Researcher: The target is an amino acid-binding protein: MPVKQITVFLENKCGRLASVTRVIGDQGINIRAFSVADTTDFGILRLIVNEPDRAYEALRKANFTVRMTEVIAVQIPDRPGGLADVLDLMQEAGINIEYMYAFVAQVSGDALAVFRVENTRVAEQLMLGKGIKVLSGEEVYNL

The starting binder is a nanobody, numbered sequentially along its chain: QVQLQESGGGLVQAGGSLRLSCAASGNVEDIYEEGWYRQAPGKEREFVAAIFVFGKLKYADSVKGRFTISRDNAKNTVYLQMNSLKPEDTAVYYCASNEGRYWGQGTQVTVSS

Structure prediction before any mutation:
Amino acid sequence: MPVKQITVFLENKCGRLASVTRVIGDQGINIRAFSVADTTDFGILRLIVNEPDRAYEALRKANFTVRMTEVIAVQIPDRPGGLADVLDLMQEAGINIEYMYAFVAQVSGDALAVFRVENTRVAEQLMLGKGIKVLSGEEVYNL
Amino acid sequence: QVQLQESGGGLVQAGGSLRLSCAASGNVEDIYEEGWYRQAPGKEREFVAAIFVFGKLKYADSVKGRFTISRDNAKNTVYLQMNSLKPEDTAVYYCASNEGRYWGQGTQVTVSS
């Protein structure tokens, strides 16, 4: 079951990041992972939260430009080369990664990373077939 | 991945009008910006116009007041209305998204005097 990511597009990113996190916090919703990227004209905030549908609605009602996107959450062995091993597997299978970022906290001492890929089910099956843990949406939301 | 397909190019007389279309398919929810670039023979590709997910529009100075970009979200299609066309507008026009991450194949626009 794929993980829901919220994407928020921010003109004037300064101050608006705080507003987004305040809206989410006021709803009692926890942020599990985030990434901030800049383009030439605006910022892109990507969020994994424990209650994605509620967060999406709260942000939409607060007049933010938001979208929901499907991603996978992959457990990365916490050792030298652990991330590289996962990325090598994806490259060998021809899986294009649009972007990636890390979770705020570890899972069982390992890192957890978000990947945006074209076909999440293909990537999930590849990881599982190689013995790599991929968390379901339910697992991610209840961390 | 996003696939982009242009249409609407052709031959038109100076002073005339033409409307280009760019249909998007695939993971269209990853698109945050769509736009048009053009390349005349022997020249570098240049920016023409863009539309952003939050509605902001940008135009190159050379086309301001003559070209209009718009989007139909239900059809995942971006349009470039080109009015008061000049021979200098002759080029292959490319649709692009996310600041040049995805590109169409291009459509020829030829403006005759």

What does the site look like?

Modeller: The target's strands present a hydrophobic patch of F9, F42 and I44, with charged residues including D41, R67, E98 and R116 around the site. The binder's Y32 in CDR1 and F52, V53 and F54 in CDR2 lie against that patch. Binder D30 forms a salt bridge with target R116, K58 with D41, and R101 with E98. All structures and binding effects here are computed predictions, not measurements.

Researcher: Taking that design as the reference, what does D30→S + Y102→N do?

Modeller: Predicted binding is weaker. In the reference, D30 pairs with target R116, and Y102 in CDR3 hydrogen-bonds to target E98. Serine has no charge and asparagine less reach, so both links may suffer, but the mutant has no reliable pose to inspect.

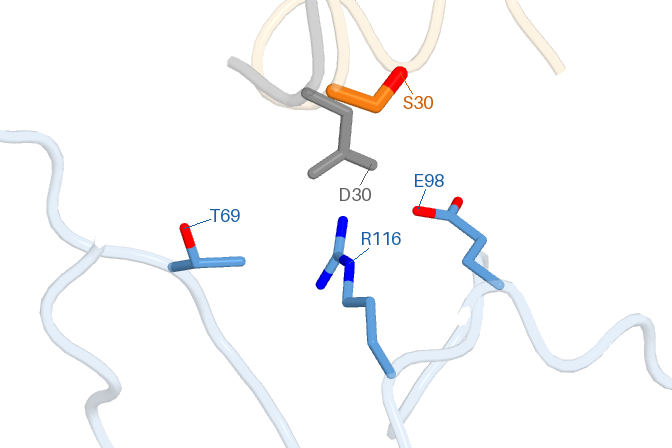
D30→S near target T69, E98 and R116, with the old side chain gray, the new one orange and target residues blue. These views use one predicted model apiece and draw its polar contacts as dashes; the text follows the consensus of the predictions, so the two can differ.

Researcher: And D30→S + Y32→P?

Modeller: This pair is expected to reduce affinity, and its placement is uncertain. Besides removing the charge facing R116, it removes the ring that rests on target F9, T39, F42 and I44. Proline offers less surface and constrains the backbone, which could distort CDR1.

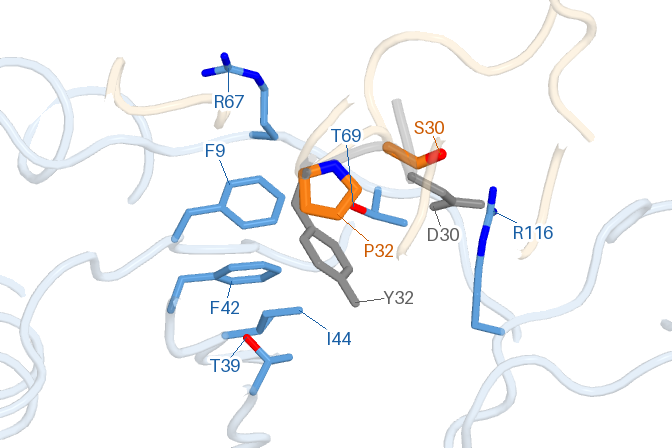
Y32→P + D30→S with target F9, T39, F42, I44, R67, T69 and R116.

Researcher: What about D30→Q + F54→L?

Modeller: The mutant is predicted to bind more weakly, again without a dependable pose. Glutamine cannot form D30's salt bridge, and leucine replaces a ring lying on target F9, E11 and F42. The mutants so far all lose D30's charge, which suggests it matters, though each carries another mutation.

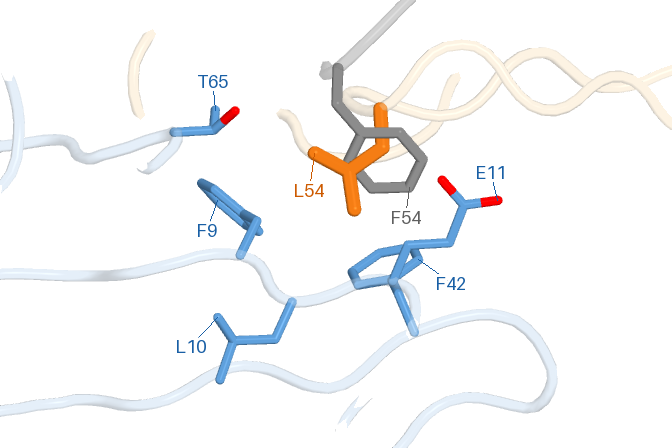
F54→L beside target F9, L10, E11, F42 and T65.

Researcher: How does F54→Y + K58→D fare?

Modeller: Predicted affinity falls sharply. K58 in CDR2 pairs with target D41, so aspartate would turn attraction into repulsion, while tyrosine adds a hydroxyl to a closely packed ring. The charge reversal is a plausible cause, but the modelled complex is too uncertain to confirm it.

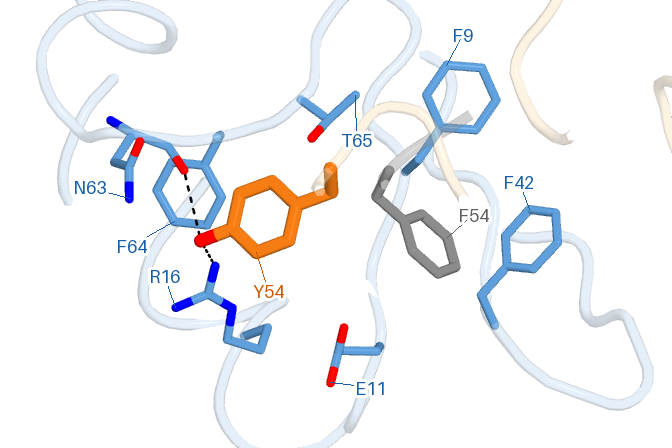
F54→Y among target F9, E11, R16, F42, N63, F64 and T65.

Researcher: Suppose the mutations are N27→F + Y32→H.

Modeller: Predicted binding is much weaker, and no trustworthy arrangement emerges. N27 in CDR1 only grazes target R116, V117 and E118, and phenylalanine adds bulk there. Histidine is smaller and more polar than tyrosine, so it probably suits the hydrophobic patch poorly.

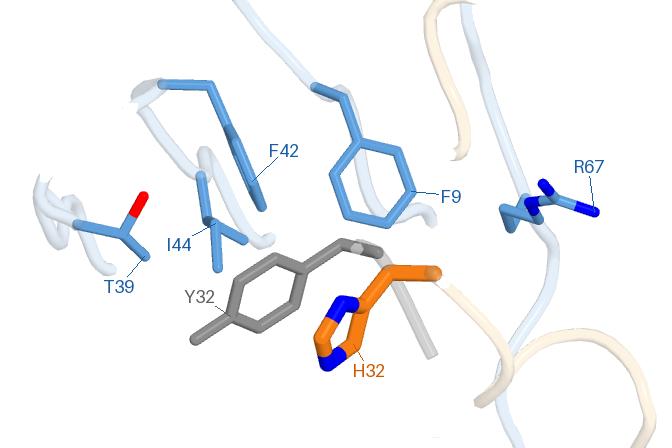
Y32→H with target F9, T39, F42, I44 and R67.

Researcher: What happens with I31→Y + Y102→N?

Modeller: Predicted affinity falls, with the pose unresolved. I31 in CDR1 makes a backbone hydrogen bond to target R67, which tyrosine could in principle keep. Losing Y102's reach to E98 is one possible explanation, and extra bulk at 31 is another.

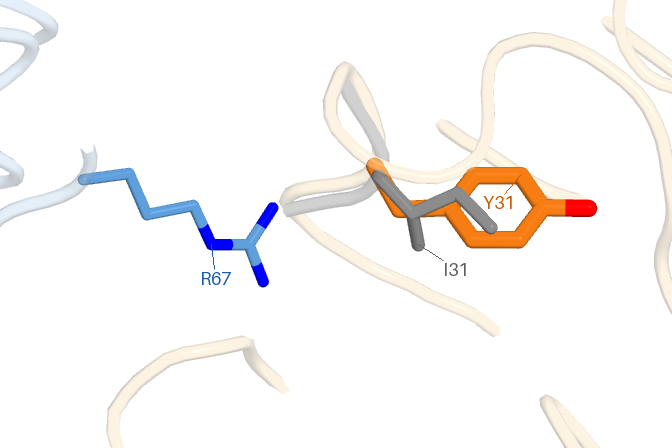
I31→Y next to target R67.

Researcher: And F52→N + R101→K?

Modeller: This mutant is predicted to bind far more tightly and becomes the reference. F52 lay against target D41 and F42, whereas N52 touches only F42. K101 keeps the salt bridge to E98. Elsewhere, binder V53 reaches F42, F54 reaches L10, N27 hydrogen-bonds to the backbone of E118, and binder E99 no longer sits close to the like-charged D41. The smaller residue at 52 may let CDR2 settle onto the patch, but neither mutation is seen alone.

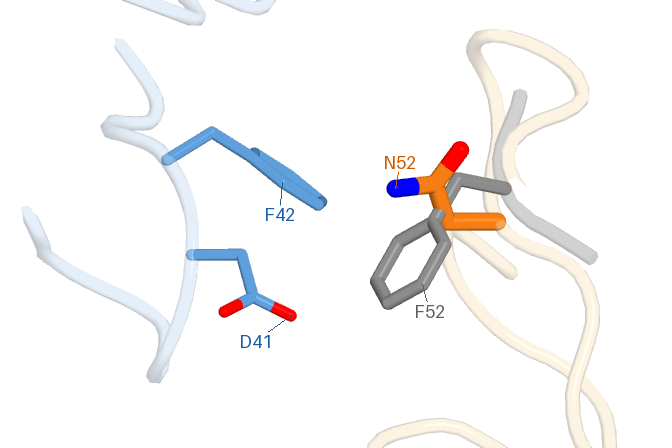
F52→N beside target D41 and F42.

Researcher: With N52 and K101 in place, what does F54→I + K58→F do?

Modeller: It is expected to reduce affinity greatly. I54 still meets target F9, E11 and F42 but loses L10 and T65. F58 rests against D41 without the charge to pair with it, and binder D30 now lies near the like-charged E98. Poorer packing and the missing salt bridge could both contribute.

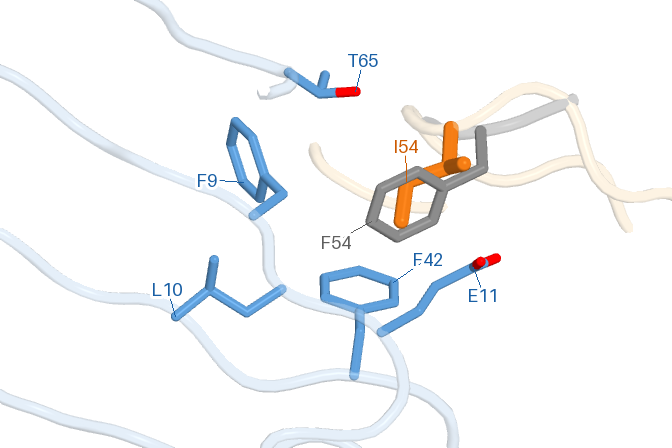
F54→I with target F9, L10, E11, F42 and T65.

Researcher: What about Y32→L + K58→R?

Modeller: Predicted binding is far weaker. L32 keeps target F9, F42 and I44 but misses T39. R58, although positive, makes no lasting contact with the target, so charge alone apparently does not secure the D41 bridge. Binder N52 also leaves F42, and E99 loses its bond to the backbone of T40.

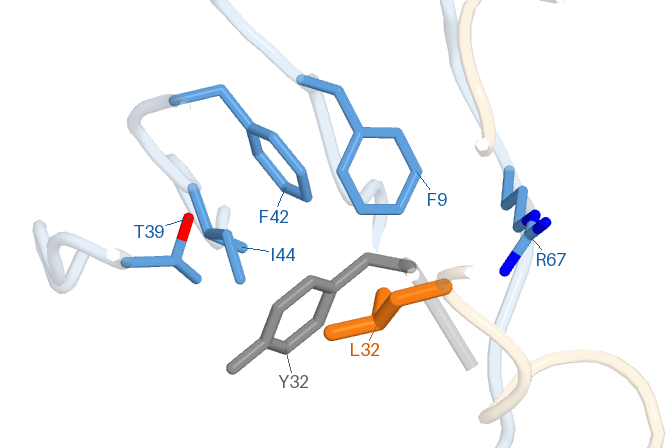
Y32→L with target F9, T39, F42, I44 and R67.

Researcher: How about I31→D + F54→I?

Modeller: Predicted affinity drops steeply. D31 keeps the backbone bond to target R67, but I54 again gives up L10 and T65, suggesting that its branched shape covers this surface poorly. Binder E99 loses its bond to T40's backbone. Target D41 gains a salt bridge from binder K56, but also an acidic neighbour in binder E33.

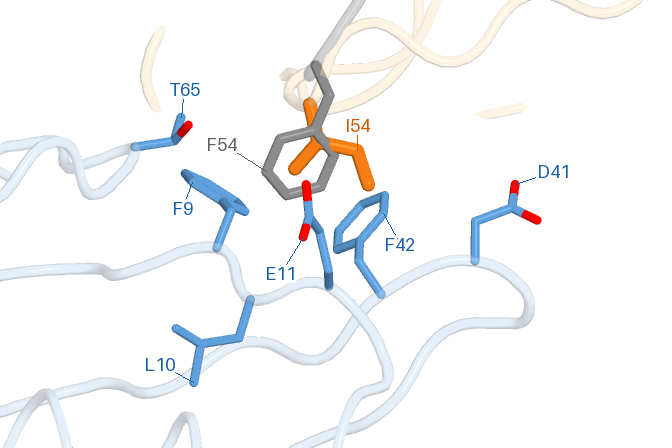
F54→I near target F9, L10, E11, D41, F42 and T65.

Researcher: And I31→D + E99→Q?

Modeller: That mutant is predicted to bind more weakly. E99 in CDR3 hydrogen-bonds to target T40, including its backbone, while Q99 holds no stable contact, perhaps because an amide is a poorer acceptor than a carboxylate. D31 retains the R67 bond, but E33 again approaches D41. Binder N27 loses its bond to E118, and N52 its contact with F42.

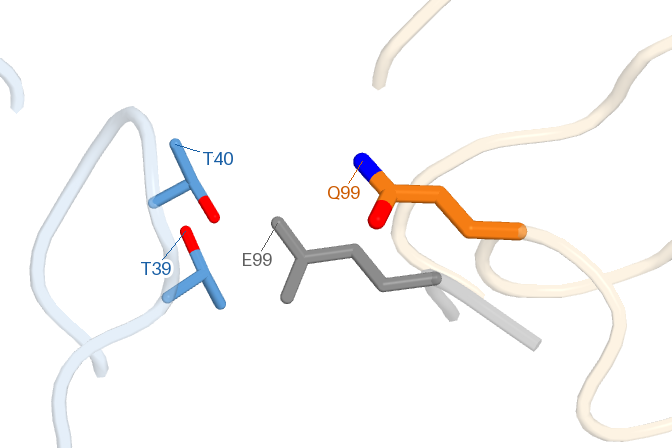
E99→Q beside target T39 and T40.

Researcher: What does Y32→F + E33→T give?

Modeller: Predicted affinity is essentially unchanged, so the reference stays. F32 covers target F9, T39, F42 and I44 just as tyrosine does, suggesting the hydroxyl is dispensable. E33 had no persistent contact, and T33 merely brushes F42. Binder E99 is close to D41 again.

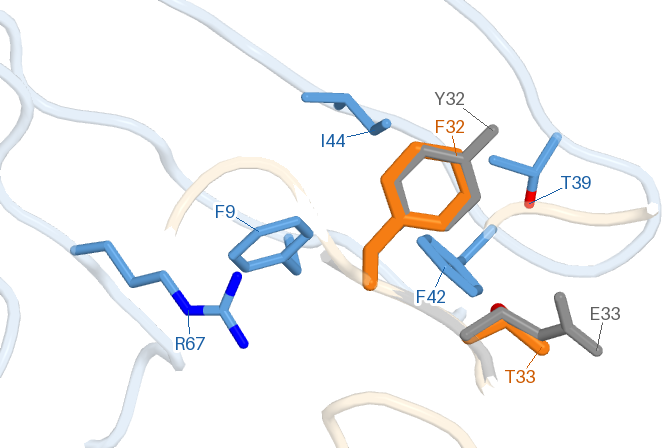
Y32→F + E33→T with target F9, T39, F42, I44 and R67.

Researcher: And Y32→W + F54→L?

Modeller: Predicted binding is about the same, and neither mutation is kept. W32 meets the same target residues as tyrosine. L54 loses L10 but, unlike isoleucine, keeps T65. Leucine seems tolerable in this setting, although a gain at one position could mask a loss at the other.

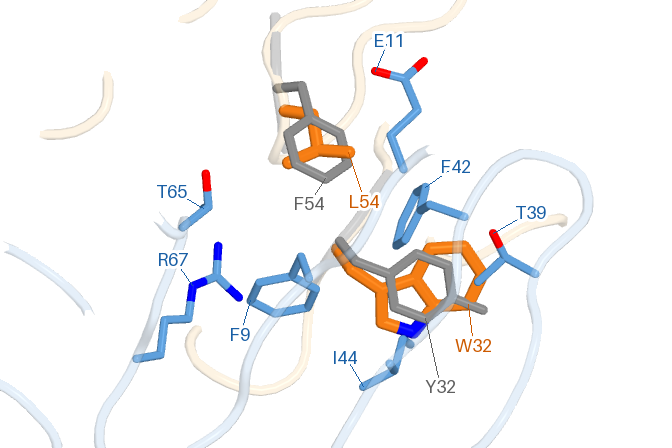
Y32→W + F54→L with target F9, E11, T39, F42, I44, T65 and R67.

Researcher: What follows from V53→P + Y102→E?

Modeller: It is expected to reduce affinity. P53 preserves valine's contacts with target F9 and F42. E102 loses tyrosine's bond to E98, as one might expect for an acid facing another acid. Binder E29 also leaves T69, N52 leaves F42, and E33 nears D41, so the cost may be spread across the interface.

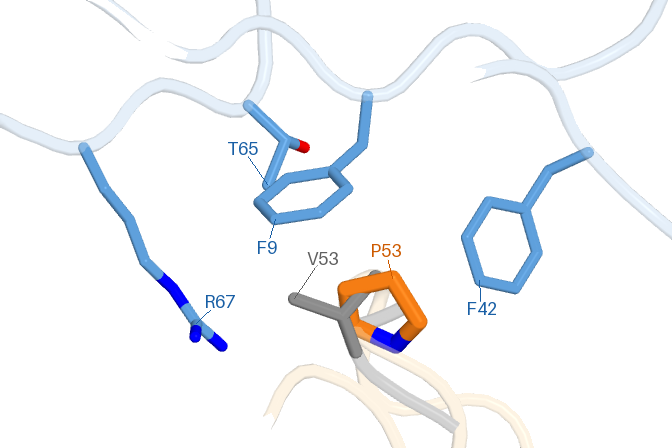
V53→P near target F9, F42, T65 and R67.

Researcher: What about N27→L + Y32→W?

Modeller: Predicted affinity rises, and this becomes the reference. N27 lay against target R116 and bonded to E118's backbone, whereas L27 packs against E98 and E118, presumably along their nonpolar stems. W32 covers the same patch as before. Binder E29 gains a salt bridge to R67, while Q1 stops packing against E118. Since W32 gave no net gain alongside L54, L27 may be helping, but it is not isolated.

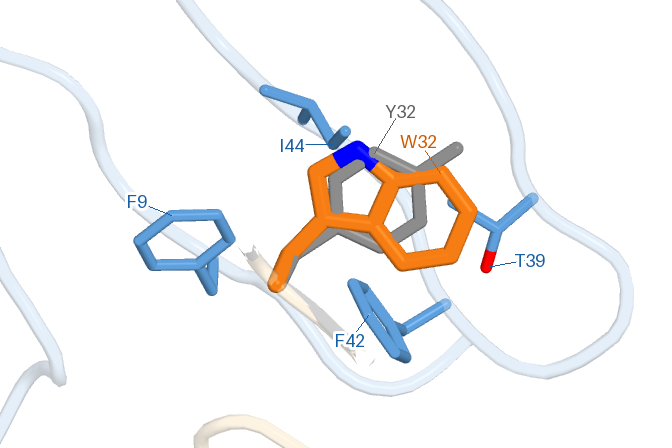
Y32→W against target F9, T39, F42 and I44.

Researcher: Which design comes out best overall?

Modeller: The one carrying N27→L + Y32→W + F52→N + R101→K, which has a confidently modelled interface and is predicted to bind far more tightly than the start: QVQLQESGGGLVQAGGSLRLSCAASGLVEDIWEEGWYRQAPGKEREFVAAINVFGKLKYADSVKGRFTISRDNAKNTVYLQMNSLKPEDTAVYYCASNEGKYWGQGTQVTVSS

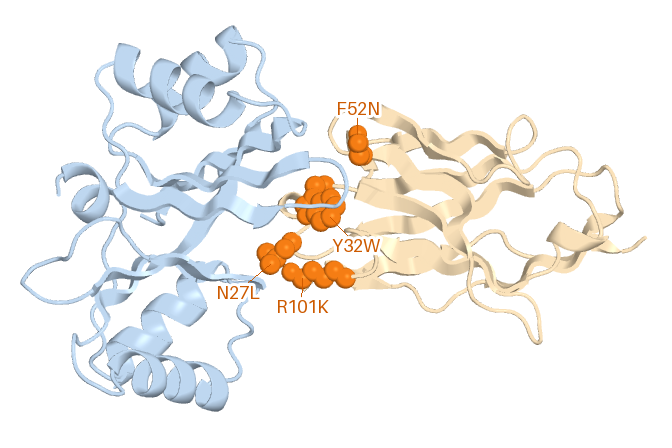
The final complex, with the target pale blue, the binder pale orange and side chains that differ from the start as orange spheres.

Researcher: So what does this target want from a binder?

Modeller: The predictions favor broad hydrophobic cover over target F9, F42 and I44, with a large aromatic at binder position 32, valine at 53 and phenylalanine at 54, where leucine can be tolerated. They favor the smaller asparagine at 52 together with lysine at 101, and leucine at 27 together with tryptophan at 32.

Around that core, they favor matched polar partners: binder D30 for target R116, K58 for D41, E99 for T40, K101 and Y102 for E98, and E29 and the backbone of I31 for R67.

All the evidence comes from paired mutations, but the predictions argue against proline, histidine or leucine at 32, isoleucine at 54, and tyrosine or aspartate at 31. They also discourage neutralising D30 or E99, replacing K58 even with arginine, giving up Y102, and bringing acidic side chains up against target D41 or E98.